The residue that stands out on this patch of GlpE, a thiosulfate sulfurtransferase from Streptococcus, is an arginine: a long, positively charged side chain at the end of a helix, beside a glycine. Around it lie a glutamine, a methionine, an isoleucine and a loop rich in small and polar residues. The enzyme moves sulfur from thiosulfate to an acceptor. The binder here is a nanobody, and both chains are numbered sequentially from their first residue. Everything below, the structures as well as the effects on binding, is computed; nothing has been measured.

Target, GlpE: MICLFQRLCQNRLKSIAINDLDRVLQEPKSVVLDVRTKEEYQRGHIKGVRNVPLDQLSHFQGTKDQVHYVLCQSGVRSKRAARVLQKKGYQVVNIKGGMSAYTGTIQGGK

Starting nanobody: QVQLVETGGGLVQPGGSLRLSCTASGFTSDFSSMTWYRQAPGKQRELVAVISYDGSRTNYTDSVRGRFTISRDNTKNMVYLQMNSLKPEDTAVYYCNVNFGPSWGQGTQVTVSS

Co-folded model of the target and the binder:
Amino acid sequence: MICLFQRLCQNRLKSIAINDLDRVLQEPKSVVLDVRTKEEYQRGHIKGVRNVPLDQLSHFQGTKDQVHYVLCQSGVRSKRAARVLQKKGYQVVNIKGGMSAYTGTIQGGK
Amino acid sequence: QVQLVETGGGLVQPGGSLRLSCTASGFTSDFSSMTWYRQAPGKQRELVAVISYDGSRTNYTDSVRGRFTISRDNTKNMVYLQMNSLKPEDTAVYYCNVNFGPSWGQGTQVTVSS
């Protein structure tokens, strides 16, 4: 990553609204990550969204040619997750509102 | 610490109606989604309905869609489930939940039987 200033890298963080996510899930080069705890995810989550809890994100291995969308319950943890992934060199988009604002289909379990 | 109290359950005949209430306290965020779950004897707890933080958006599991309505009053920290056209398969203990979180109340029993 060629970023001379920490603030400038963070200011380049793109965002979308959570309710635009269904369109993103149809894109073949998109990866969507839910950084809530495993237990929160199992109680209810969006189909097609992978759970990678924030405290396990340091071990995440993705590909640099994919756009990584990150969400959580309200947006606080996902902003932190986005910063972690940007420092690792990934293309990242933050999802505003998270599960608190989501209105699409939610399923339980794995 | 989140505390949840469910009320409004009871015994009702098929085709009847009940309105469940949930009082939520002990959380400091007004940016919370709320859910209703139910658990029938011998079954796992299942998601029934969800409402967004501002109450403007809702969704339901297919088996209750068109019969149940979730709503909320954020000034009172209350969540409701209006249950119409009740069927014997709706018999369960109903629980509300905040933010898909780990806290649960005692639940309220709904029994639909002739």
């Amino acid at each position: 990553m060629i970023c001379l200033f920490q603030r400038l890298c963070q200011n380049r963080l793109k965002s979308i609204a959570i309710n635009d996510l269904d369109r993103v899930l149809q894109e073949p080069k998109s990866v969507v990550l839910d950084v809530r705890t495993k237990e929160e995810y199992q109680r209810g989550h969006i189909k097609g969204v992978r759970n990678v809890p924030l405290d396990q994100l340091s071990h995440f291995q993705g590909t640099k040619d994919q756009v990584h969308y990150v969400l959580c319950q309200s947006g606080v943890r996902s902003k932190r997750a986005a910063r972690v992934l940007q420092k690792k060199g990934y293309q990242v988009v933050n999802i505003k509102g998270g599960m608190s604002a989501y209105t699409g289909t939610i399923q339980g379990g794995k | 610490q989140v505390q949840l109290v469910e009320t409004g359950g009871g015994l009702v005949q098929p085709g009847g109606s009940l309105r469940l209430s949930c009082t939520a306290s002990g959380f400091t965020s007004d940016f919370s989604s709320m859910t209703w779950y139910r658990q029938a004897p011998g079954k796992q707890r299942e998601l029934v309905a969800v409402i967004s933080y501002d109450g403007s958006r809702t969704n339901y599991t297919d088996s209750v869609r068109g019969r149940f309505t979730i709503s909320r009053d954020n000034t009172k920290n209350m969540v409701y489930l209006q249950m119409n056209s009740l069927k014997p398969e709706d018999t369960a203990v109903y629980y509300c939940n905040v933010n898909f979180g780990p806290s649960w109340g005692q639940g309220t029993q709904v029994t639909v039987s002739s």

That arginine is Arg43 of the target. In the starting model, CDR3 of the binder covers it: Phe100 lies over it, and the backbones of Phe100 and Gly101 both hydrogen-bond to it. Asn99, next door, hydrogen-bonds to target Gln73 and Ser100. CDR1 and CDR2 reach across the helix start at Met99 to Ala101 and the loop from Tyr102 onward. Each variant below is one swap, compared with the parent, meaning the best design so far.

### Variant 1: Asn99 to Glu

Provided Asn99 to Glu is present, the binder's hold on the target is predicted to loosen. The parent remains the starting design.

Asn99 sits in CDR3, where it touches target Gln73 and hydrogen-bonds to both Gln73 and Ser100. With Glu99, the model no longer settles on a trustworthy placement, so there are no new contacts to read. A likely reason is that Glu replaces a neutral amide with a negatively charged acid, a poor substitute where the partners are themselves neutral and polar.

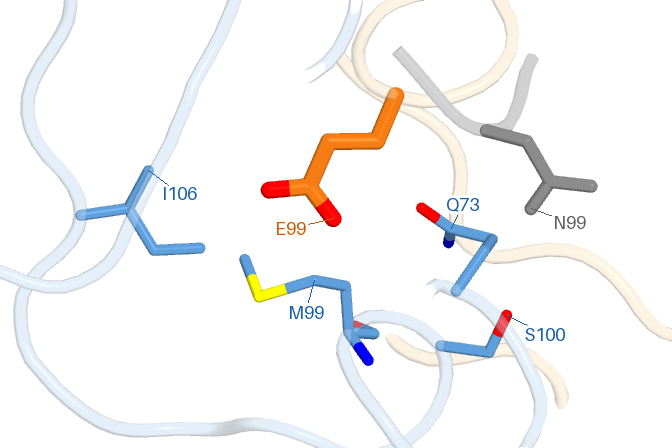
Asn99 to Glu, laid onto the earlier design's pose, with the old side chain in gray, the new one in orange and target residues Gln73, Met99, Ser100 and Ile106 in blue. In every panel, a dashed line is a polar contact in that particular model; the discussion ignores those that don't recur across predictions.

### Variant 2: Ser33 to Gln

I evaluated Ser33 to Gln next. This binder is predicted to bind more strongly than the parent, and it becomes the new parent.

Position 33 is in CDR1. Ser33 hydrogen-bonds to target Gln73 and rests against Ser100. Gln33 keeps the Ser100 contact, but its side chain now hydrogen-bonds to the backbone of Met99 and Tyr102. Nearby, binder Phe31 gives up Ser74 and Gly97 for Ala101, Leu47 picks up Gln107 and Ser52 picks up Thr103, while Tyr53 loses its backbone pairing with Ser100. The probable advantage is reach: Gln is longer than Ser and carries an amide that can bond to exposed backbone.

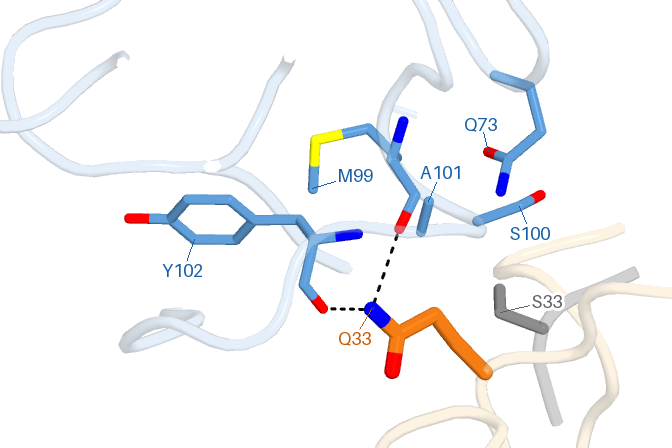
Ser33 to Gln, with target residues Gln73, Met99, Ser100, Ala101 and Tyr102.

### Variant 3: Tyr53 to His

Our model estimates that Tyr53 to His greatly diminishes binding. The parent keeps Tyr53.

Tyr53 is a CDR2 residue whose ring lies against target Ala101 and Thr103. Once His53 replaces it, the model has no placement it trusts. His has a smaller, more polar ring, which probably covers this stretch of the loop less well.

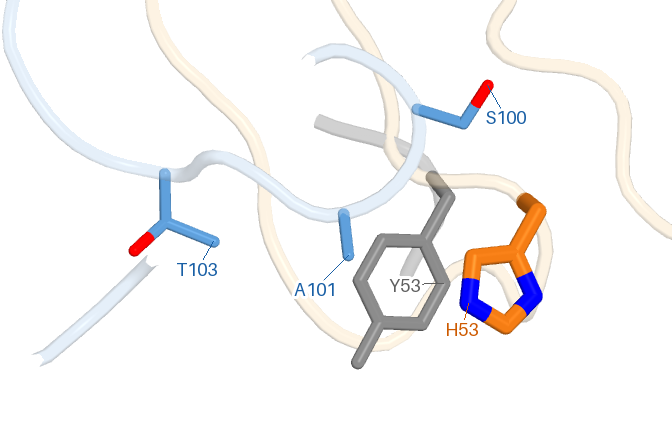
Tyr53 to His, with target residues Ser100, Ala101 and Thr103.

### Variant 4: Tyr53 to Phe

The predicted binding outcome for Tyr53 to Phe, with the parent as the point of comparison, is a loss. Tyr53 stays.

This swap is a useful probe because it keeps the aromatic ring and removes only the hydroxyl. Phe53 still touches target Ala101 but no longer Thr103. Around it, Phe31 drops Ala101 and Ser52 drops Thr103, while the Asn59 side chain trades a hydrogen bond to the backbone of Ile106 for one to Gly104. The ring alone does not seem to be enough; the hydroxyl probably helps beside a polar residue such as Thr103.

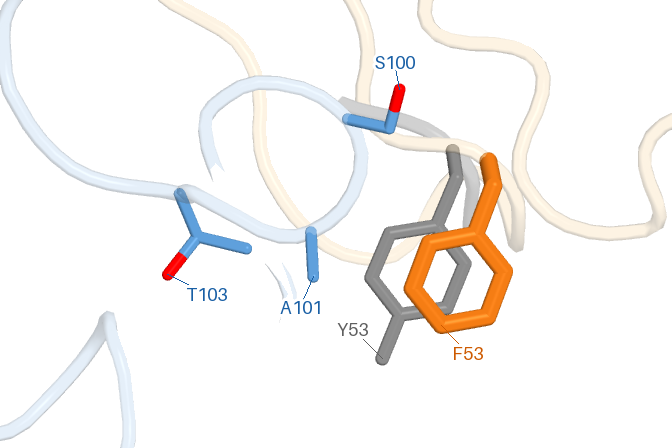
Tyr53 to Phe, with target residues Ser100, Ala101 and Thr103.

### Variant 5: Arg57 to Gly

In this binder, Arg57 to Gly is predicted to boost binding by a large margin. It is carried forward, so the parent now has Gln33 and Gly57.

Arg57, in CDR2, lies against target Thr103. Gly57 has no side chain and only grazes that residue, so the direct contact shrinks. The changes elsewhere are mixed. The Phe31 backbone now hydrogen-bonds to Ser100, Gln33 bonds to Gln73, and Tyr37 reaches Gly109; in exchange, Phe31 loses its side-chain contacts with Ser100 and Ala101, and Gln33 loses its bond to the Tyr102 backbone. One inference is that a long, charged side chain gains little beside neutral Thr103, though the contacts don't fully account for so large an effect.

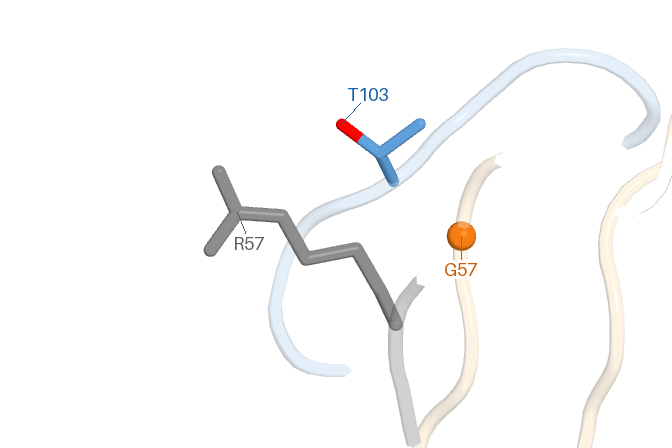
Arg57 to Gly, with target residue Thr103.

### Variant 6: Pro102 to Trp

Provided Pro102 to Trp is present, the binder's hold on the target is predicted to loosen greatly. The parent keeps Pro102.

Pro102 is in CDR3, at the edge of the contact with target Arg43, and makes little contact itself. With Trp102 the model loses its confident placement. Trp is far bulkier than Pro, and the likeliest problem is finding room for it beside the CDR3 residues that hold Arg43.

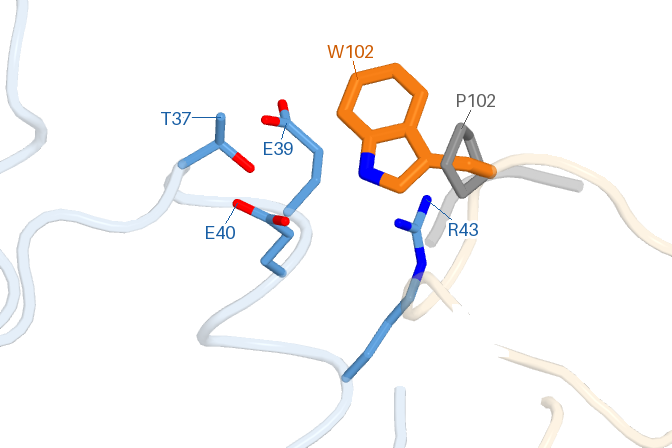
Pro102 to Trp, laid onto the earlier design's pose, with target residues Thr37, Glu39, Glu40 and Arg43.

### Variant 7: Ser52 to Ile

I evaluated Ser52 to Ile on the same parent. This binder is predicted to bind about as strongly as the parent, which is kept.

Ser52, in CDR2, only skims target Ser100, Ala101 and Tyr102. Ile52 makes fuller contact with Ser100, Ala101 and Thr103, and Phe31 gains Ser74, Gly97 and Ser100. Against that, Tyr37 loses Gly109 and Tyr53 loses Ser100. More contact brings no clear predicted gain, perhaps because a greasy side chain earns little against a mostly polar stretch.

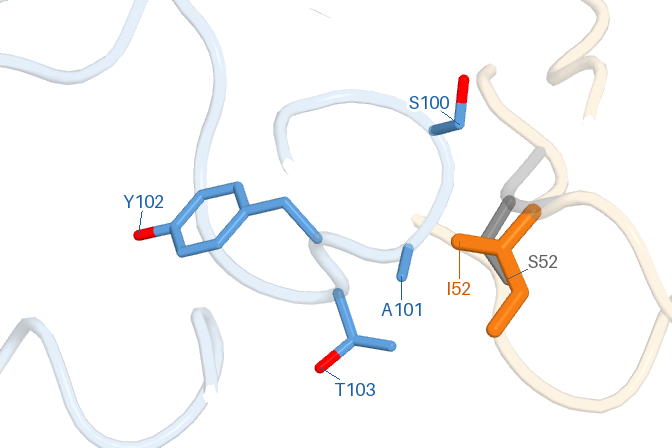
Ser52 to Ile, with target residues Ser100, Ala101, Tyr102 and Thr103.

### Variant 8: Gly57 to Lys

Our model estimates that Gly57 to Lys greatly diminishes binding. Gly57 stays.

This swap puts a long, positively charged side chain back at position 57. Lys57 does rest against target Thr103, more than Gly57 does, and Tyr37 gains a contact with Arg43. But the Phe31 backbone bond to Ser100, the Gln33 bond to Gln73 and the Tyr37 contact with Gly109 all disappear. Lys shares both length and charge with Arg, so either could be what this spot disfavors; the two can't be separated here.

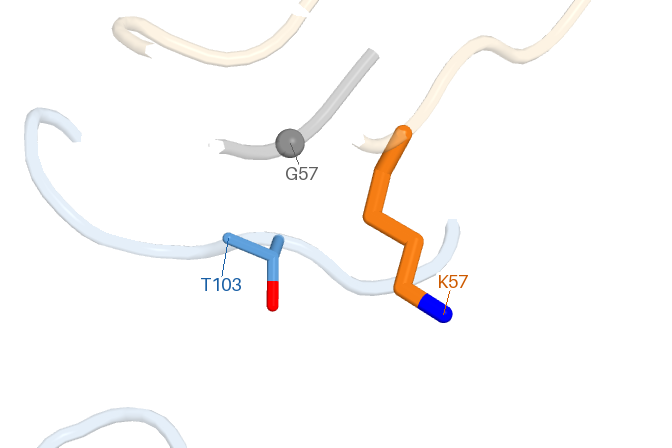
Gly57 to Lys, with target residue Thr103.

### Variant 9: Gly101 to Ala

The predicted binding outcome for Gly101 to Ala, with the parent as the point of comparison, is a large loss. Gly101 is retained.

Gly101 is the CDR3 residue whose backbone hydrogen-bonds to target Arg43. Ala101 adds just one methyl group, yet the model can't place the binder with confidence. Presumably the backbone here needs either the space or the flexibility that only glycine offers.

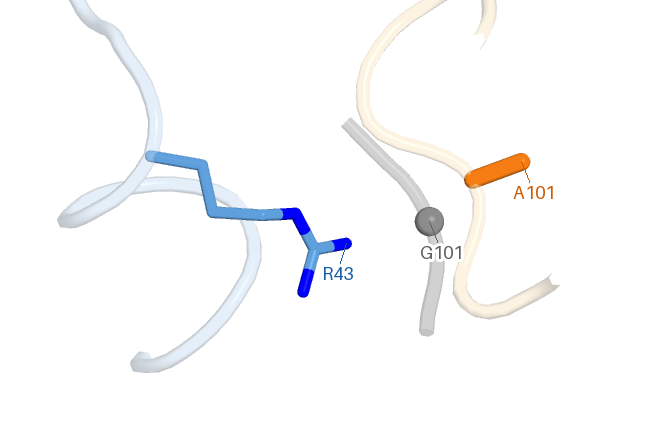
Gly101 to Ala, with target residue Arg43.

### Variant 10: Asn99 to Tyr

In this binder, Asn99 to Tyr is predicted to reduce binding severely. The parent keeps Asn99.

In this parent, too, Asn99 hydrogen-bonds to target Gln73 and Ser100. Tyr99 leaves the model without a reliable placement. Tyr can form hydrogen bonds, but it is much larger than Asn and has no amide, so it is probably a poor stand-in for a compact side chain serving two partners.

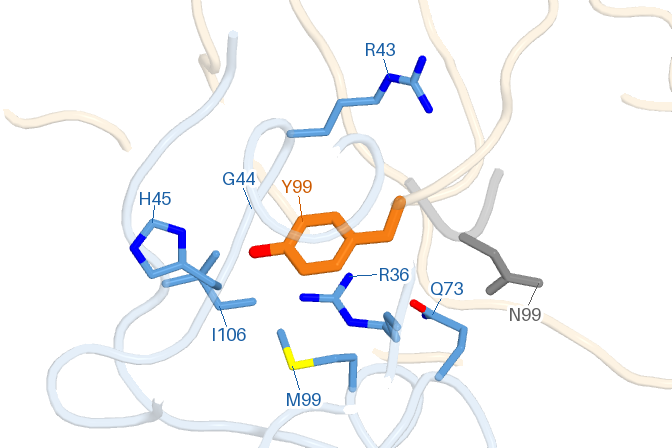
Asn99 to Tyr, laid onto the earlier design's pose, with target residues Arg36, Arg43, Gly44, His45, Gln73, Met99 and Ile106.

### Variant 11: Phe100 to Tyr

Provided Phe100 to Tyr is present, the binder's hold on the target is predicted to loosen. Phe100 stays in the parent.

Phe100, in CDR3, lies against target Glu40, Arg43, Gly44, Met99 and Ile106, and its backbone bonds to Arg43. Tyr100 keeps all of that except Ile106, and Tyr37 loses Gly109. The added hydroxyl makes the ring more polar, which likely suits the greasy Met99 and Ile106 side of the pocket less well.

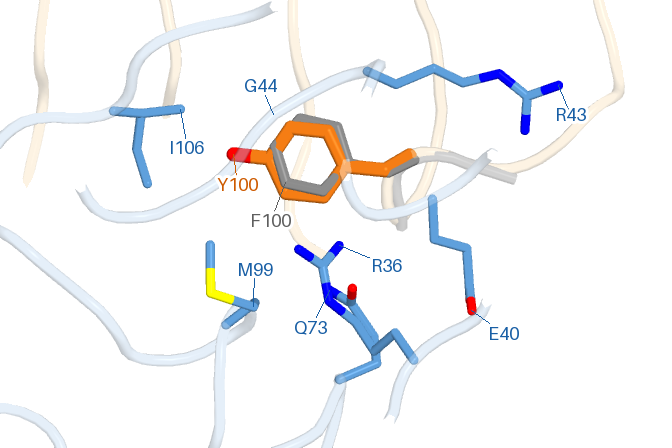
Phe100 to Tyr, with target residues Arg36, Glu40, Arg43, Gly44, Gln73, Met99 and Ile106.

### Variant 12: Ser56 to Leu

I evaluated Ser56 to Leu in CDR2. This binder is predicted to bind about as strongly as the parent, which is unchanged.

Ser56 and Leu56 both make only marginal contact with target Thr103. The one listed change is that Tyr37 loses Gly109. A side chain at the rim has little to gain or lose, whether polar or greasy, which fits the flat result.

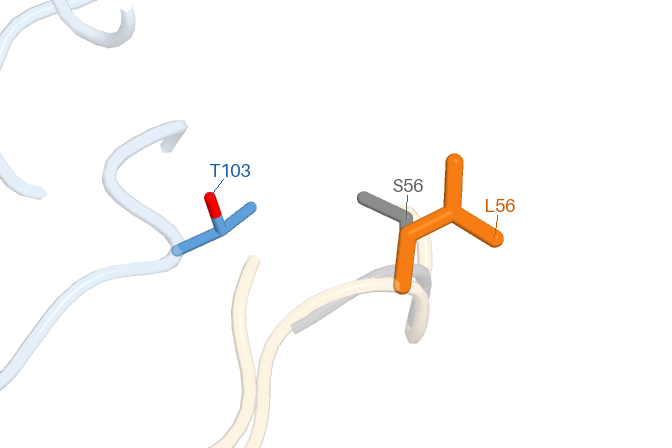
Ser56 to Leu, with target residue Thr103.

### Variant 13: Asn99 to Thr

Our model estimates that Asn99 to Thr greatly diminishes binding. Asn99 remains.

Thr99 is neutral, polar and no bulkier than Asn, so charge and crowding are poor explanations here. Even so, the confident placement is gone. What Thr lacks is the amide, and that is the plausible loss opposite target Gln73 and Ser100.

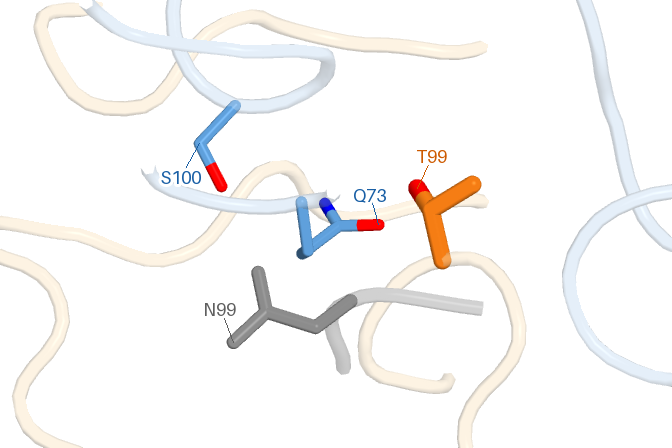
Asn99 to Thr, laid onto the earlier design's pose, with target residues Gln73 and Ser100.

### Variant 14: Phe100 to Pro

The predicted binding outcome for Phe100 to Pro, with the parent as the point of comparison, is a large loss. The parent keeps Phe100.

Phe100 fills the space between target Arg43, Met99 and Ile106. With Pro100 the model finds no placement it trusts. Pro is smaller and has no aromatic ring, so it probably leaves much of that space empty.

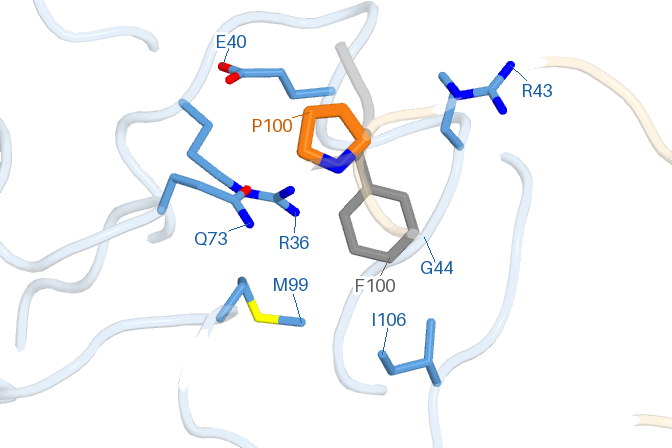
Phe100 to Pro, with target residues Arg36, Glu40, Arg43, Gly44, Gln73, Met99 and Ile106.

### Variant 15: Gln33 to Tyr

In this binder, Gln33 to Tyr is predicted to reduce binding severely. Gln33 stays.

In this parent, Gln33 hydrogen-bonds to target Gln73 and rests on Ser100. Tyr33 costs the model its confident placement. The likely trouble is a bulky, rigid ring where a slim, flexible amide had fitted.

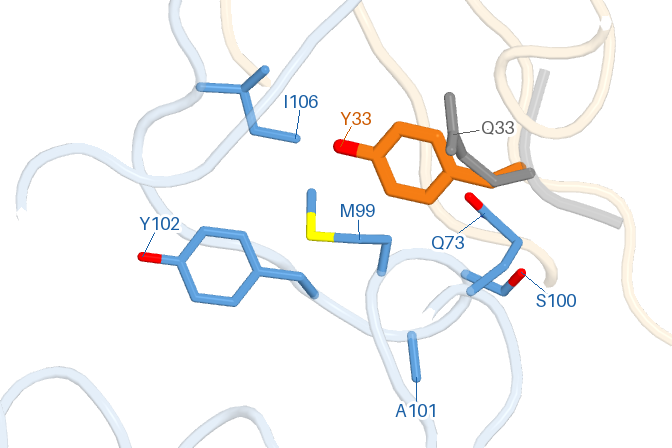
Gln33 to Tyr, with target residues Gln73, Met99, Ser100, Ala101, Tyr102 and Ile106.

### Variant 16: Asn99 to Glu, in the current parent

Provided Asn99 to Glu is present in this parent, the binder's hold on the target is predicted to loosen greatly. The parent is unchanged.

This is the first variant's swap, now made alongside Gln33 and Gly57. Again the bonds from Asn99 to target Gln73 and Ser100 have no confident replacement. The acid still lacks the neutral amide, and the changes at 33 and 57 do not rescue it.

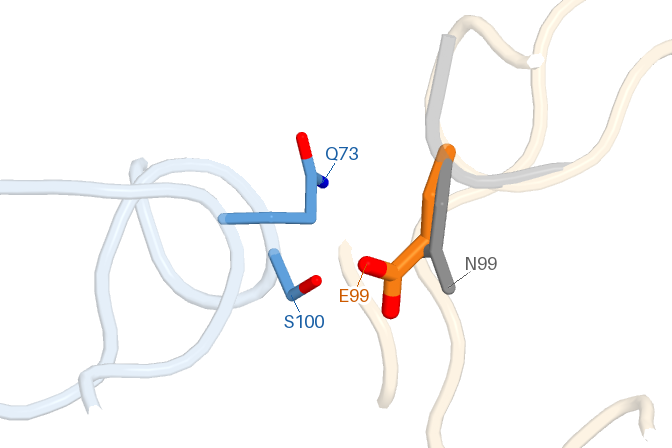
Asn99 to Glu in the later parent, laid onto the earlier design's pose, with target residues Gln73 and Ser100.

### Where the design ends up

The overall best is the parent with Ser33 to Gln and Arg57 to Gly, predicted to bind far more strongly than the starting nanobody.

Final nanobody: QVQLVETGGGLVQPGGSLRLSCTASGFTSDFSQMTWYRQAPGKQRELVAVISYDGSGTNYTDSVRGRFTISRDNTKNMVYLQMNSLKPEDTAVYYCNVNFGPSWGQGTQVTVSS

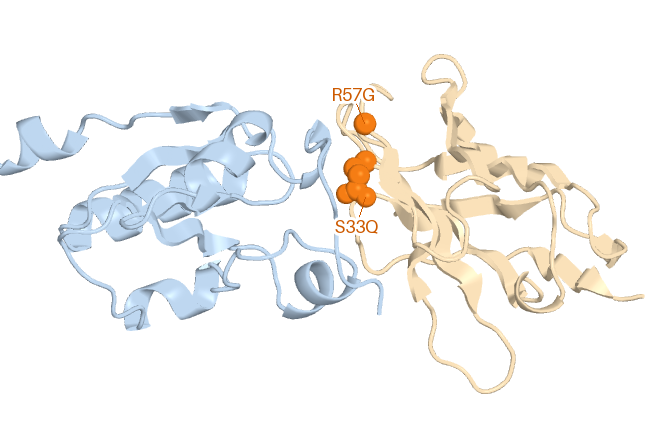
The whole final complex, with the target in pale blue, the binder in pale orange and the side chains that differ from the start as orange spheres.

### What this target wants from a binder

The predictions favor a CDR3 built closely around target Arg43. Position 100 wants a flat, greasy aromatic: Phe beats Tyr, and Pro does far worse. Position 101 wants Gly, since even Ala is costly, and Pro102 should not become a bulky Trp. Position 99 wants Asn, whose amide faces target Gln73 and Ser100; Glu, Tyr and Thr all lose.

In CDR1, the predictions favor Gln at 33 over both Ser and Tyr, although Ser was compared only while Arg57 was still present. In CDR2, Tyr53 needs both its ring and its hydroxyl, as Phe and His each fall short. Position 57, beside target Thr103, does better with Gly than with a long, positively charged Arg or Lys; no short polar or uncharged larger residue was tried there. Positions 52 and 56 tolerate a greasy swap without clear benefit, so they are low priorities. Phe31, Val50 and Asn59 also touch the target but were never varied, so their importance remains open.

The broader lesson is that adding contact is not the same as improving predicted binding. Ile52 and Lys57 both touch more of the target than the residues they replace, and neither comes out ahead.